# Shaping a nanobody against a PqqD family protein

The target is a PqqD family protein from Microbacterium esteraromaticum. The site spans helices and neighbouring strand and loop residues, mixing acidic side chains with hydrophobic ones.

Target sequence: MSDTLHPHPLCGVFDDGAELYVARLPDGPILALDEVSALIWRSAAYGSRADVVARVVEATGEAPEAVRPYIDAFLDDLVSRGLLVVTPGV

Starting nanobody (VHH): QVQLVESGGGLVQPGGRLRLSCAASGFPSSLYYMQWYRQSPGTERELVAAISSLNGSTDYGDSVKGRFTISRDNAKTTVYLEMNSLKPEDTATYYCSARAFGQRYWGRGTQVTVSS

The two are predicted to dock like this:
Amino acid sequence: MSDTLHPHPLCGVFDDGAELYVARLPDGPILALDEVSALIWRSAAYGSRADVVARVVEATGEAPEAVRPYIDAFLDDLVSRGLLVVTPGV
Amino acid sequence: QVQLVESGGGLVQPGGRLRLSCAASGFPSSLYYMQWYRQSPGTERELVAAISSLNGSTDYGDSVKGRFTISRDNAKTTVYLEMNSLKPEDTATYYCSARAFGQRYWGRGTQVTVSS
Repeated sequence: MSDTLHPHPLCGVFDDGAELYVARLPDGPILALDEVSALIWRSAAYGSRADVVARVVEATGEAPEAVRPYIDAFLDDLVSRGLLVVTPGV
Repeated sequence: QVQLVESGGGLVQPGGRLRLSCAASGFPSSLYYMQWYRQSPGTERELVAAISSLNGSTDYGDSVKGRFTISRDNAKTTVYLEMNSLKPEDTATYYCSARAFGQRYWGRGTQVTVSS
């Protein structure tokens, strides 16, 4: 099984479907996510990186190799900010 | 190198029309929420129009709704703003903006002046 991602327990999320804001509580800066970035966040909820790539490819029609480096870089950034957590696969 | 380059601004009479272009390069612009903003001296930048990277849906500021149309080319590297029924109040510097991945890029702007 592949590694999966999920929101950090201390991540505050405001998502009404139109606007998505996330922050590492209590003092982390608010990150506004929209469009593809919001899709990446929502797809990363208990999914693998491959799952996220597949969802973005489906939504945008782009080739997987064209988008994967940007998705991976963004997911790495979200983990480094303490917004996402990686759960190792078995 | 990330670039957003606006063009098509100019001087036009009230009731006239202009078409602005925003050429994007150096990033995967097809994944970005593309927007037009404008700013007059002494005011804050205001949203004029936006086009979704996911489904192509559009949004407009109240003052331009029905007069302006945002669109993008098939390759999704150029975004257009078609401006009709121009008014003196539309006089501003128009900026292209791209937002995704927690980042926002701005162009340098193009001047639109609507005057008799």

Numbering is sequential along each chain and follows no antibody scheme. No experiment stands behind the structures or binding outcomes here; all are computed predictions. Each mutant is made from, and compared with, the best design so far, called the reference. Mutations are always in the binder, whose binding loops are CDR1, CDR2 and CDR3.

## Around target Glu35 and Asp34

Engineered into the starting design, S29M and N55R tighten predicted binding, and this mutant becomes the reference. Neither original residue holds a lasting contact, nor does Met29. In CDR2, however, Arg55 lies against target Glu35, forming a salt bridge and a backbone hydrogen bond. That probably outweighs losses such as the salt bridge from binder Arg99 to target Asp34, though neither mutation is tested alone.

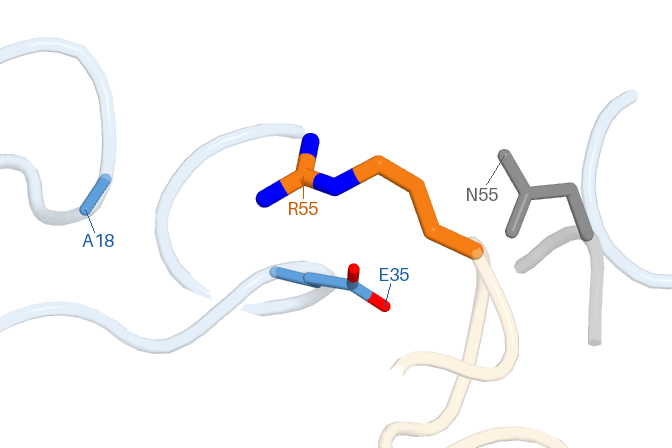
N55R is shown with the old side chain in gray, the new one in orange, and target Ala18 and Glu35 in blue. In every panel, a dashed line is a polar contact in that particular model; the text counts only contacts that most of the models share.

For the L31F and F101D mutant, predicted binding strength shrinks sharply. In CDR3, Asp101 gives up the ring's packing against target Val36, Ile40 and Phe74 and, despite new hydrogen bonds, puts a negative charge near target Asp34. In CDR1, Phe31 lacks leucine's contact with target Thr60. The binder shifts, and its Arg55 leaves target Glu35. Lost hydrophobic packing and charge repulsion are both plausible causes.

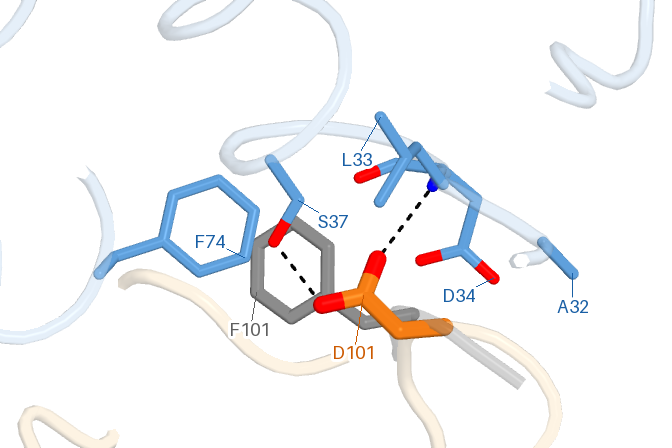
F101D is shown near target Leu33, Asp34, Ser37 and Phe74, with the old binder laid onto the new pose.

If S53A is made, binding is expected to be comparable, so the reference keeps Ser53. Either residue hydrogen-bonds to target Glu35 through its backbone, suggesting that the serine hydroxyl is dispensable.

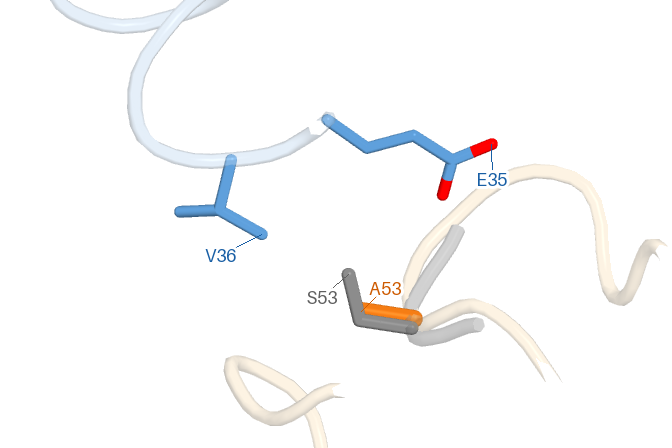
S53A is shown beside target Glu35 and Val36.

Think of R55N with A100R as a large predicted downgrade. No reliable bound arrangement emerges, so there are no new contacts to read. The mutant removes the arginine paired with target Glu35 and enlarges CDR3's Ala100, which only grazes target Asp34. Since the starting design docks with Asn55, crowding by Arg100 is a reasonable suspicion, despite the opposite charge nearby.

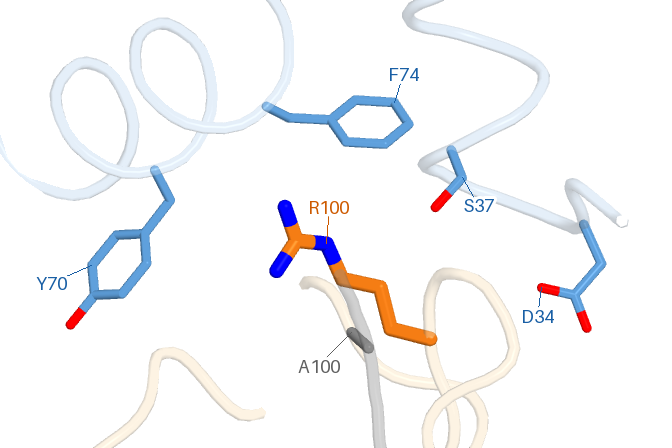
A100R is shown with target Asp34, Ser37, Tyr70 and Phe74.

## CDR1 and the surface around target Tyr70

Introduced together, F27G and L31Y greatly loosen modelled binding, and the binder cannot be placed with confidence. In the reference, binder Leu31 nestles against target Val36, Thr60 and Val67, while Phe27 just brushes target Tyr70. Tyrosine may fit leucine's niche poorly, and glycine may leave CDR1 too flexible.

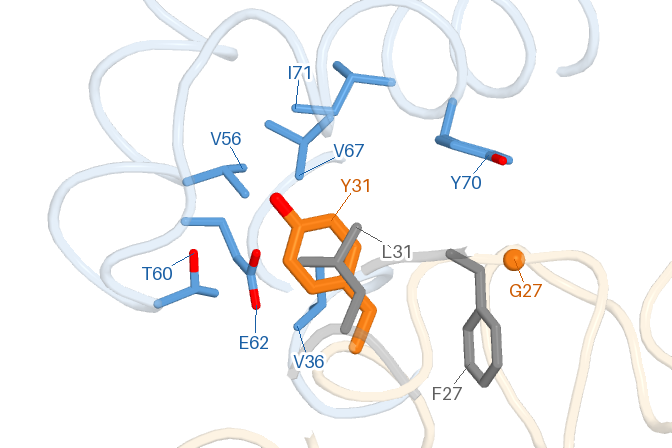
L31Y and F27G are shown near target Val36, Thr60, Val67 and Tyr70.

For the F27Y and R55F mutant, computed binding strength falls. Tyr27 now rests on target Tyr70, but Phe55 keeps none of arginine's interactions with target Glu35. An uncharged ring is a poor partner for a carboxylate, which may explain the decline, although binder Leu31 and Phe101 also lose some packing.

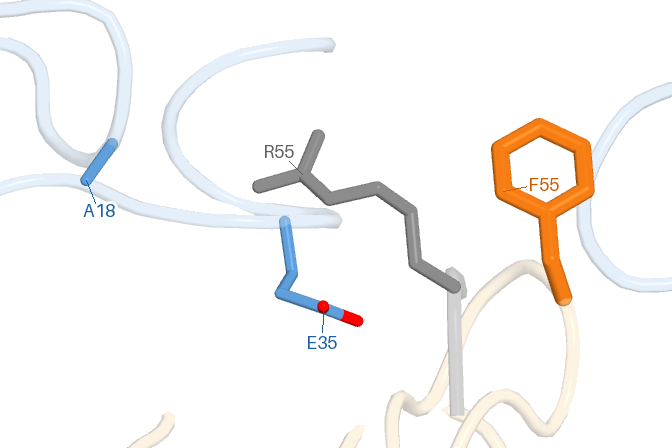
R55F is shown with target Ala18 and Glu35.

If G26Y and L31V are made, binding is predicted to be much poorer. Binder Tyr26 and Phe27 settle against target Tyr70 as Pro28 leaves it. Val31, a carbon shorter than leucine, scarcely reaches target Val36, Thr60 and Val67. This suggests that position 31 needs reach as well as hydrophobicity, though Tyr26 may share the blame.

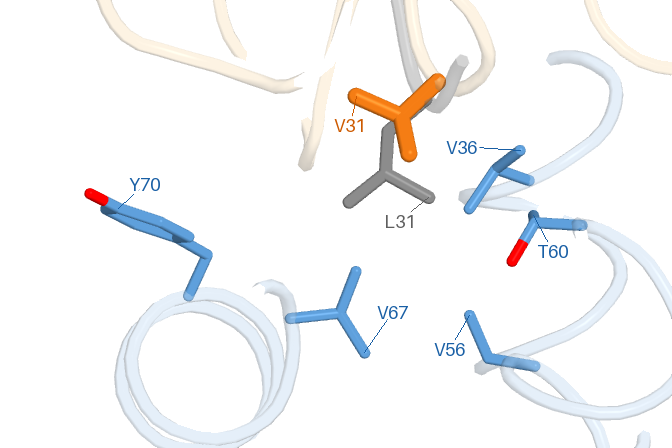
L31V is shown facing target Val36, Val56, Thr60, Val67 and Tyr70.

## CDR2 along target Glu35 and Val36

Think of Y32L with L54I as neutral for predicted binding; neither is carried forward. Leu32 loses tyrosine's faint touch on target Tyr70. Ile54 retains the backbone hydrogen bond to target Glu35 and the packing on Glu35 and Val36, trading target Leu39 for Ala59. The two hydrophobic isomers appear to do much the same job.

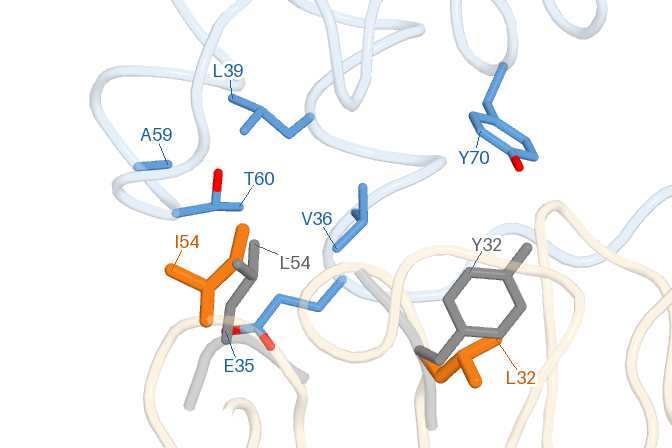
L54I and Y32L are shown with target Glu35, Val36, Leu39, Ala59 and Tyr70.

Engineered into the reference, S52T tightens predicted binding and is carried forward. Like serine, Thr52 hydrogen-bonds to target Glu35 and lies against it, so its own contacts do not explain the gain. Binder Tyr33 now meets target Asp34 and Glu35 and bonds to the latter's backbone. Threonine's extra methyl group may steady this region while preserving the hydroxyl.

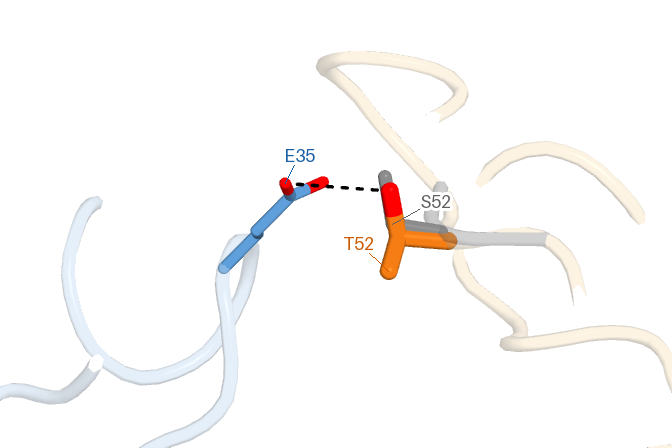
S52T is shown beside target Glu35.

## CDR3 and the patch around target Phe74

For the G102L and R104Q mutant, computed binding strength grows, making it the reference. Gly102 has no lasting contact, whereas Leu102 reaches the target's Leu31, Leu33, Phe74 and Arg81. Binder Phe101 also gains backbone hydrogen bonds to target Asp34 and Ser37. Position 104 stays off the target, so covering this largely hydrophobic patch is the likelier cause, though R104Q may contribute.

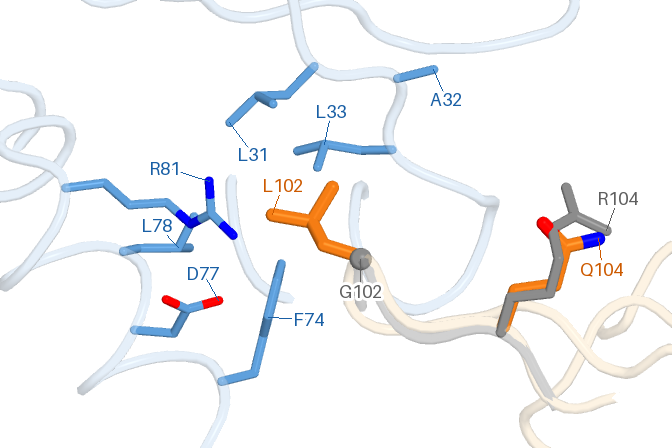
G102L and R104Q are shown with target Leu31, Leu33, Phe74 and Arg81, the old binder laid onto the new pose.

If F27Y and A100M are made, binding is expected to be far poorer. Both new side chains press on target Tyr70, where their predecessors hardly touch the target. Meanwhile, binder Leu31 loses target Thr60, and binder Tyr33 loses target Glu35. The added bulk may unseat the loops: new contacts need not mean a better fit.

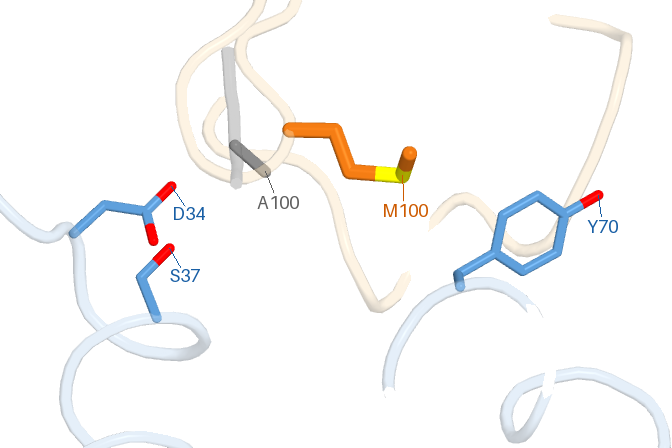
A100M is shown near target Asp34, Ser37 and Tyr70.

Think of T52S with L102G as a predicted downgrade. Ser52 still hydrogen-bonds to target Glu35 but no longer packs against it, and Gly102 uncovers the patch around target Phe74. Binder Tyr33 also loses its hold on target Asp34 and Glu35. Both reversions probably cost something, in unknown shares.

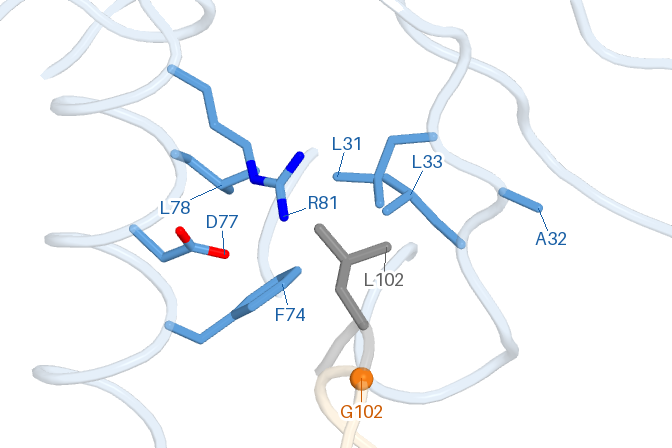
L102G is shown with target Leu31, Leu33, Phe74 and Arg81.

## The hydrophobic patches and their acidic rim

Placed alone in the reference, L31S greatly loosens predicted binding, leaving no trustworthy model of the complex. Binder Leu31 rests on target Thr60 and Val67, and a small polar serine presumably cannot replace that packing. Here the effect belongs to position 31 alone.

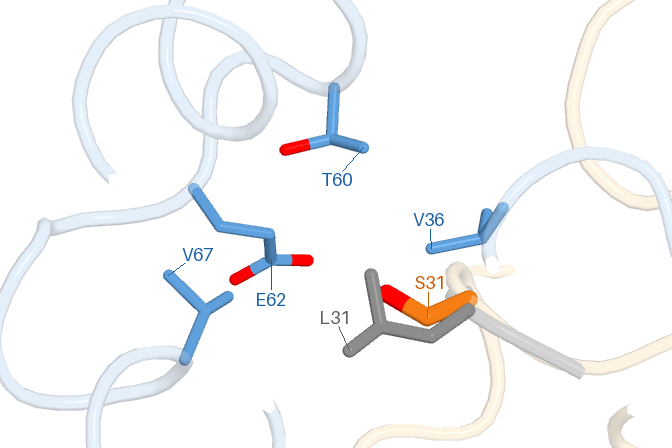
L31S is shown near target Val36, Thr60, Glu62 and Val67, with the mutant laid onto the earlier design's pose.

For the R55K and F101W mutant, modelled binding strength persists, and the reference is unchanged. Lys55 keeps the backbone hydrogen bond and packing with target Glu35, without the salt bridge. Trp101 stays on target Phe74 but moves from Val36 and Ile40 toward the target's Leu31, Leu33, Leu78 and Arg81, and hydrogen-bonds to Asp77. It takes over part of the patch held by binder Leu102, so gains and losses may cancel.

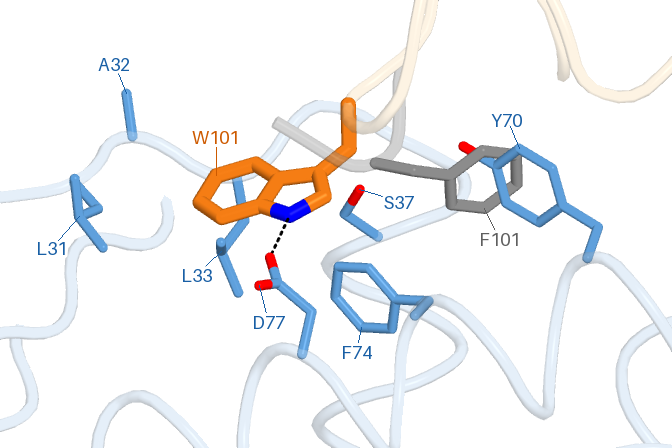
F101W is shown among target Leu31, Leu33, Tyr70, Phe74 and Asp77.

If Y33R is made, binding is predicted to be comparable, and the mutation is not kept. This CDR1 residue exchanges its contacts with target Asp34 and Glu35 for a salt bridge to target Glu19, apparently an even trade.

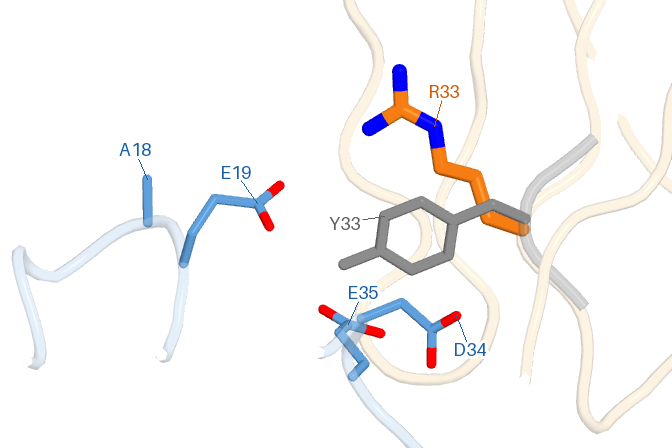
Y33R is shown near target Glu19, Asp34 and Glu35.

Think of R55N with L102G as a large downgrade in computed binding. Asn55 retains only the backbone hydrogen bond to target Glu35, Gly102 abandons the hydrophobic patch, and binder Tyr33 disengages from target Asp34 and Glu35. The fall exceeds that for T52S with L102G, hinting that a long, positive side chain at 55 is valuable.

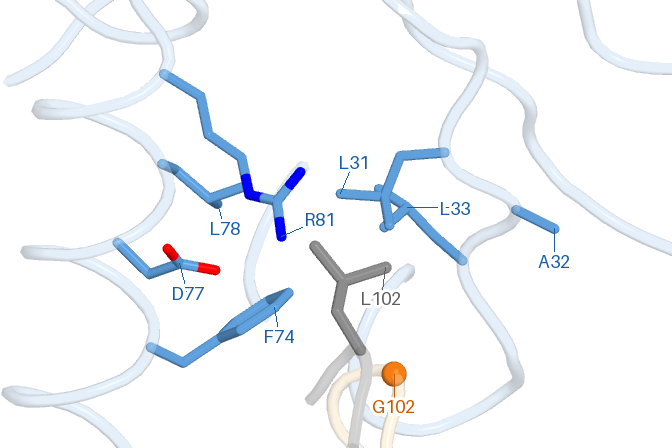
L102G is shown opposite target Leu31, Leu33, Phe74 and Arg81.

Engineered into the reference, S30R and Y33S tighten predicted binding, and both are kept. In CDR1, Arg30 replaces serine's hydrogen bond to target Glu62 with one to the backbone of target Thr60, and lies along both residues. Ser33 gives up tyrosine's contacts but hydrogen-bonds to target Asp34, while binder Leu31 regains target Val36. Both new side chains plausibly suit this acidic rim, but their contributions cannot be separated.

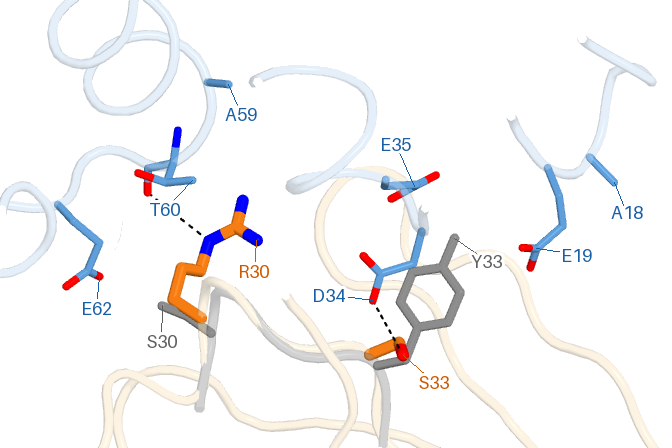
Y33S and S30R are shown with target Asp34, Glu35, Thr60 and Glu62.

For the L54P and A100I mutant, predicted binding strength drops steeply, with no dependable placement of the binder. Leu54 normally contacts target Glu35, Val36 and Ala59 and bonds to Glu35 through its backbone. Proline lacks an amide hydrogen and could disrupt that arrangement, while Ile100 may crowd the spot where alanine skims target Asp34 and Ser37.

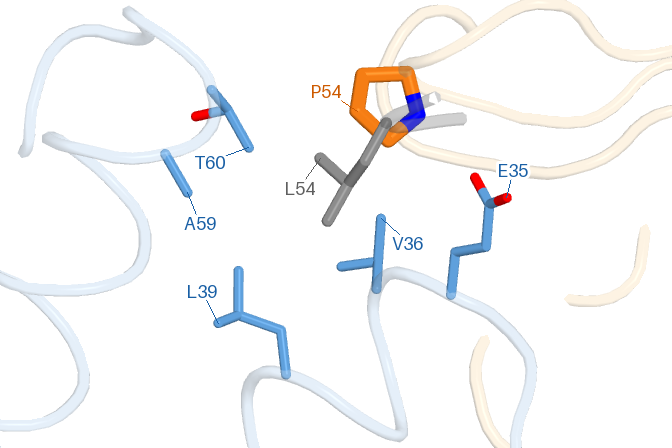
L54P is shown near target Glu35, Val36, Leu39 and Ala59.

## The whole interface

The best design carries S29M, S30R, Y33S, S52T, N55R, G102L and R104Q, and is predicted to bind far better than the start, with a confidently modelled interface.

Final sequence: QVQLVESGGGLVQPGGRLRLSCAASGFPMRLYSMQWYRQSPGTERELVAAITSLRGSTDYGDSVKGRFTISRDNAKTTVYLEMNSLKPEDTATYYCSARAFLQQYWGRGTQVTVSS

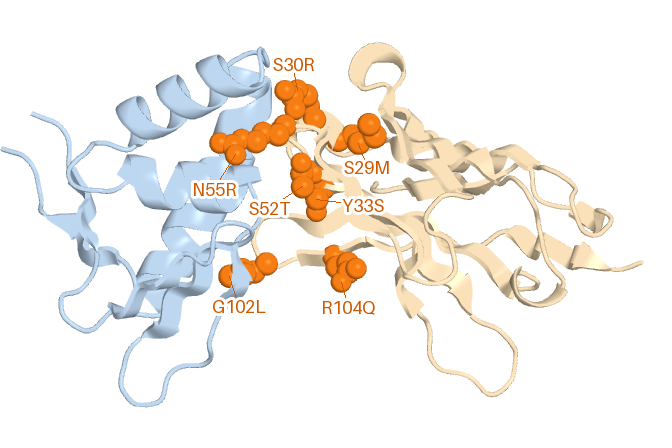
The final complex is shown with the target in pale blue, the binder in pale orange, and side chains that differ from the start as orange spheres.

The predictions favor hydrophobic anchors in CDR1 and CDR3. Binder Leu31 fits against target Val36, Thr60 and Val67, with Pro28 nearby on target Tyr70. An aromatic residue at binder position 101 and leucine at 102 cover the surface around target Phe74.

In CDR2, they favor surrounding target Glu35 with threonine at 52, backbone hydrogen bonds from 53 to 55, leucine or isoleucine at 54, and a long, positive residue at 55. The salt bridge itself seems optional, since the final model lacks it. Along the rim, binder Arg30 and Ser33 are favored as a pair.

The clearest thing to avoid is serine at binder position 31. The predictions also disfavor mutants with valine or an aromatic residue there, aspartate at 101, proline at 54, glycine at 102, asparagine or phenylalanine at 55, or a bulky replacement for Ala100, though each of these warnings rests on paired mutations.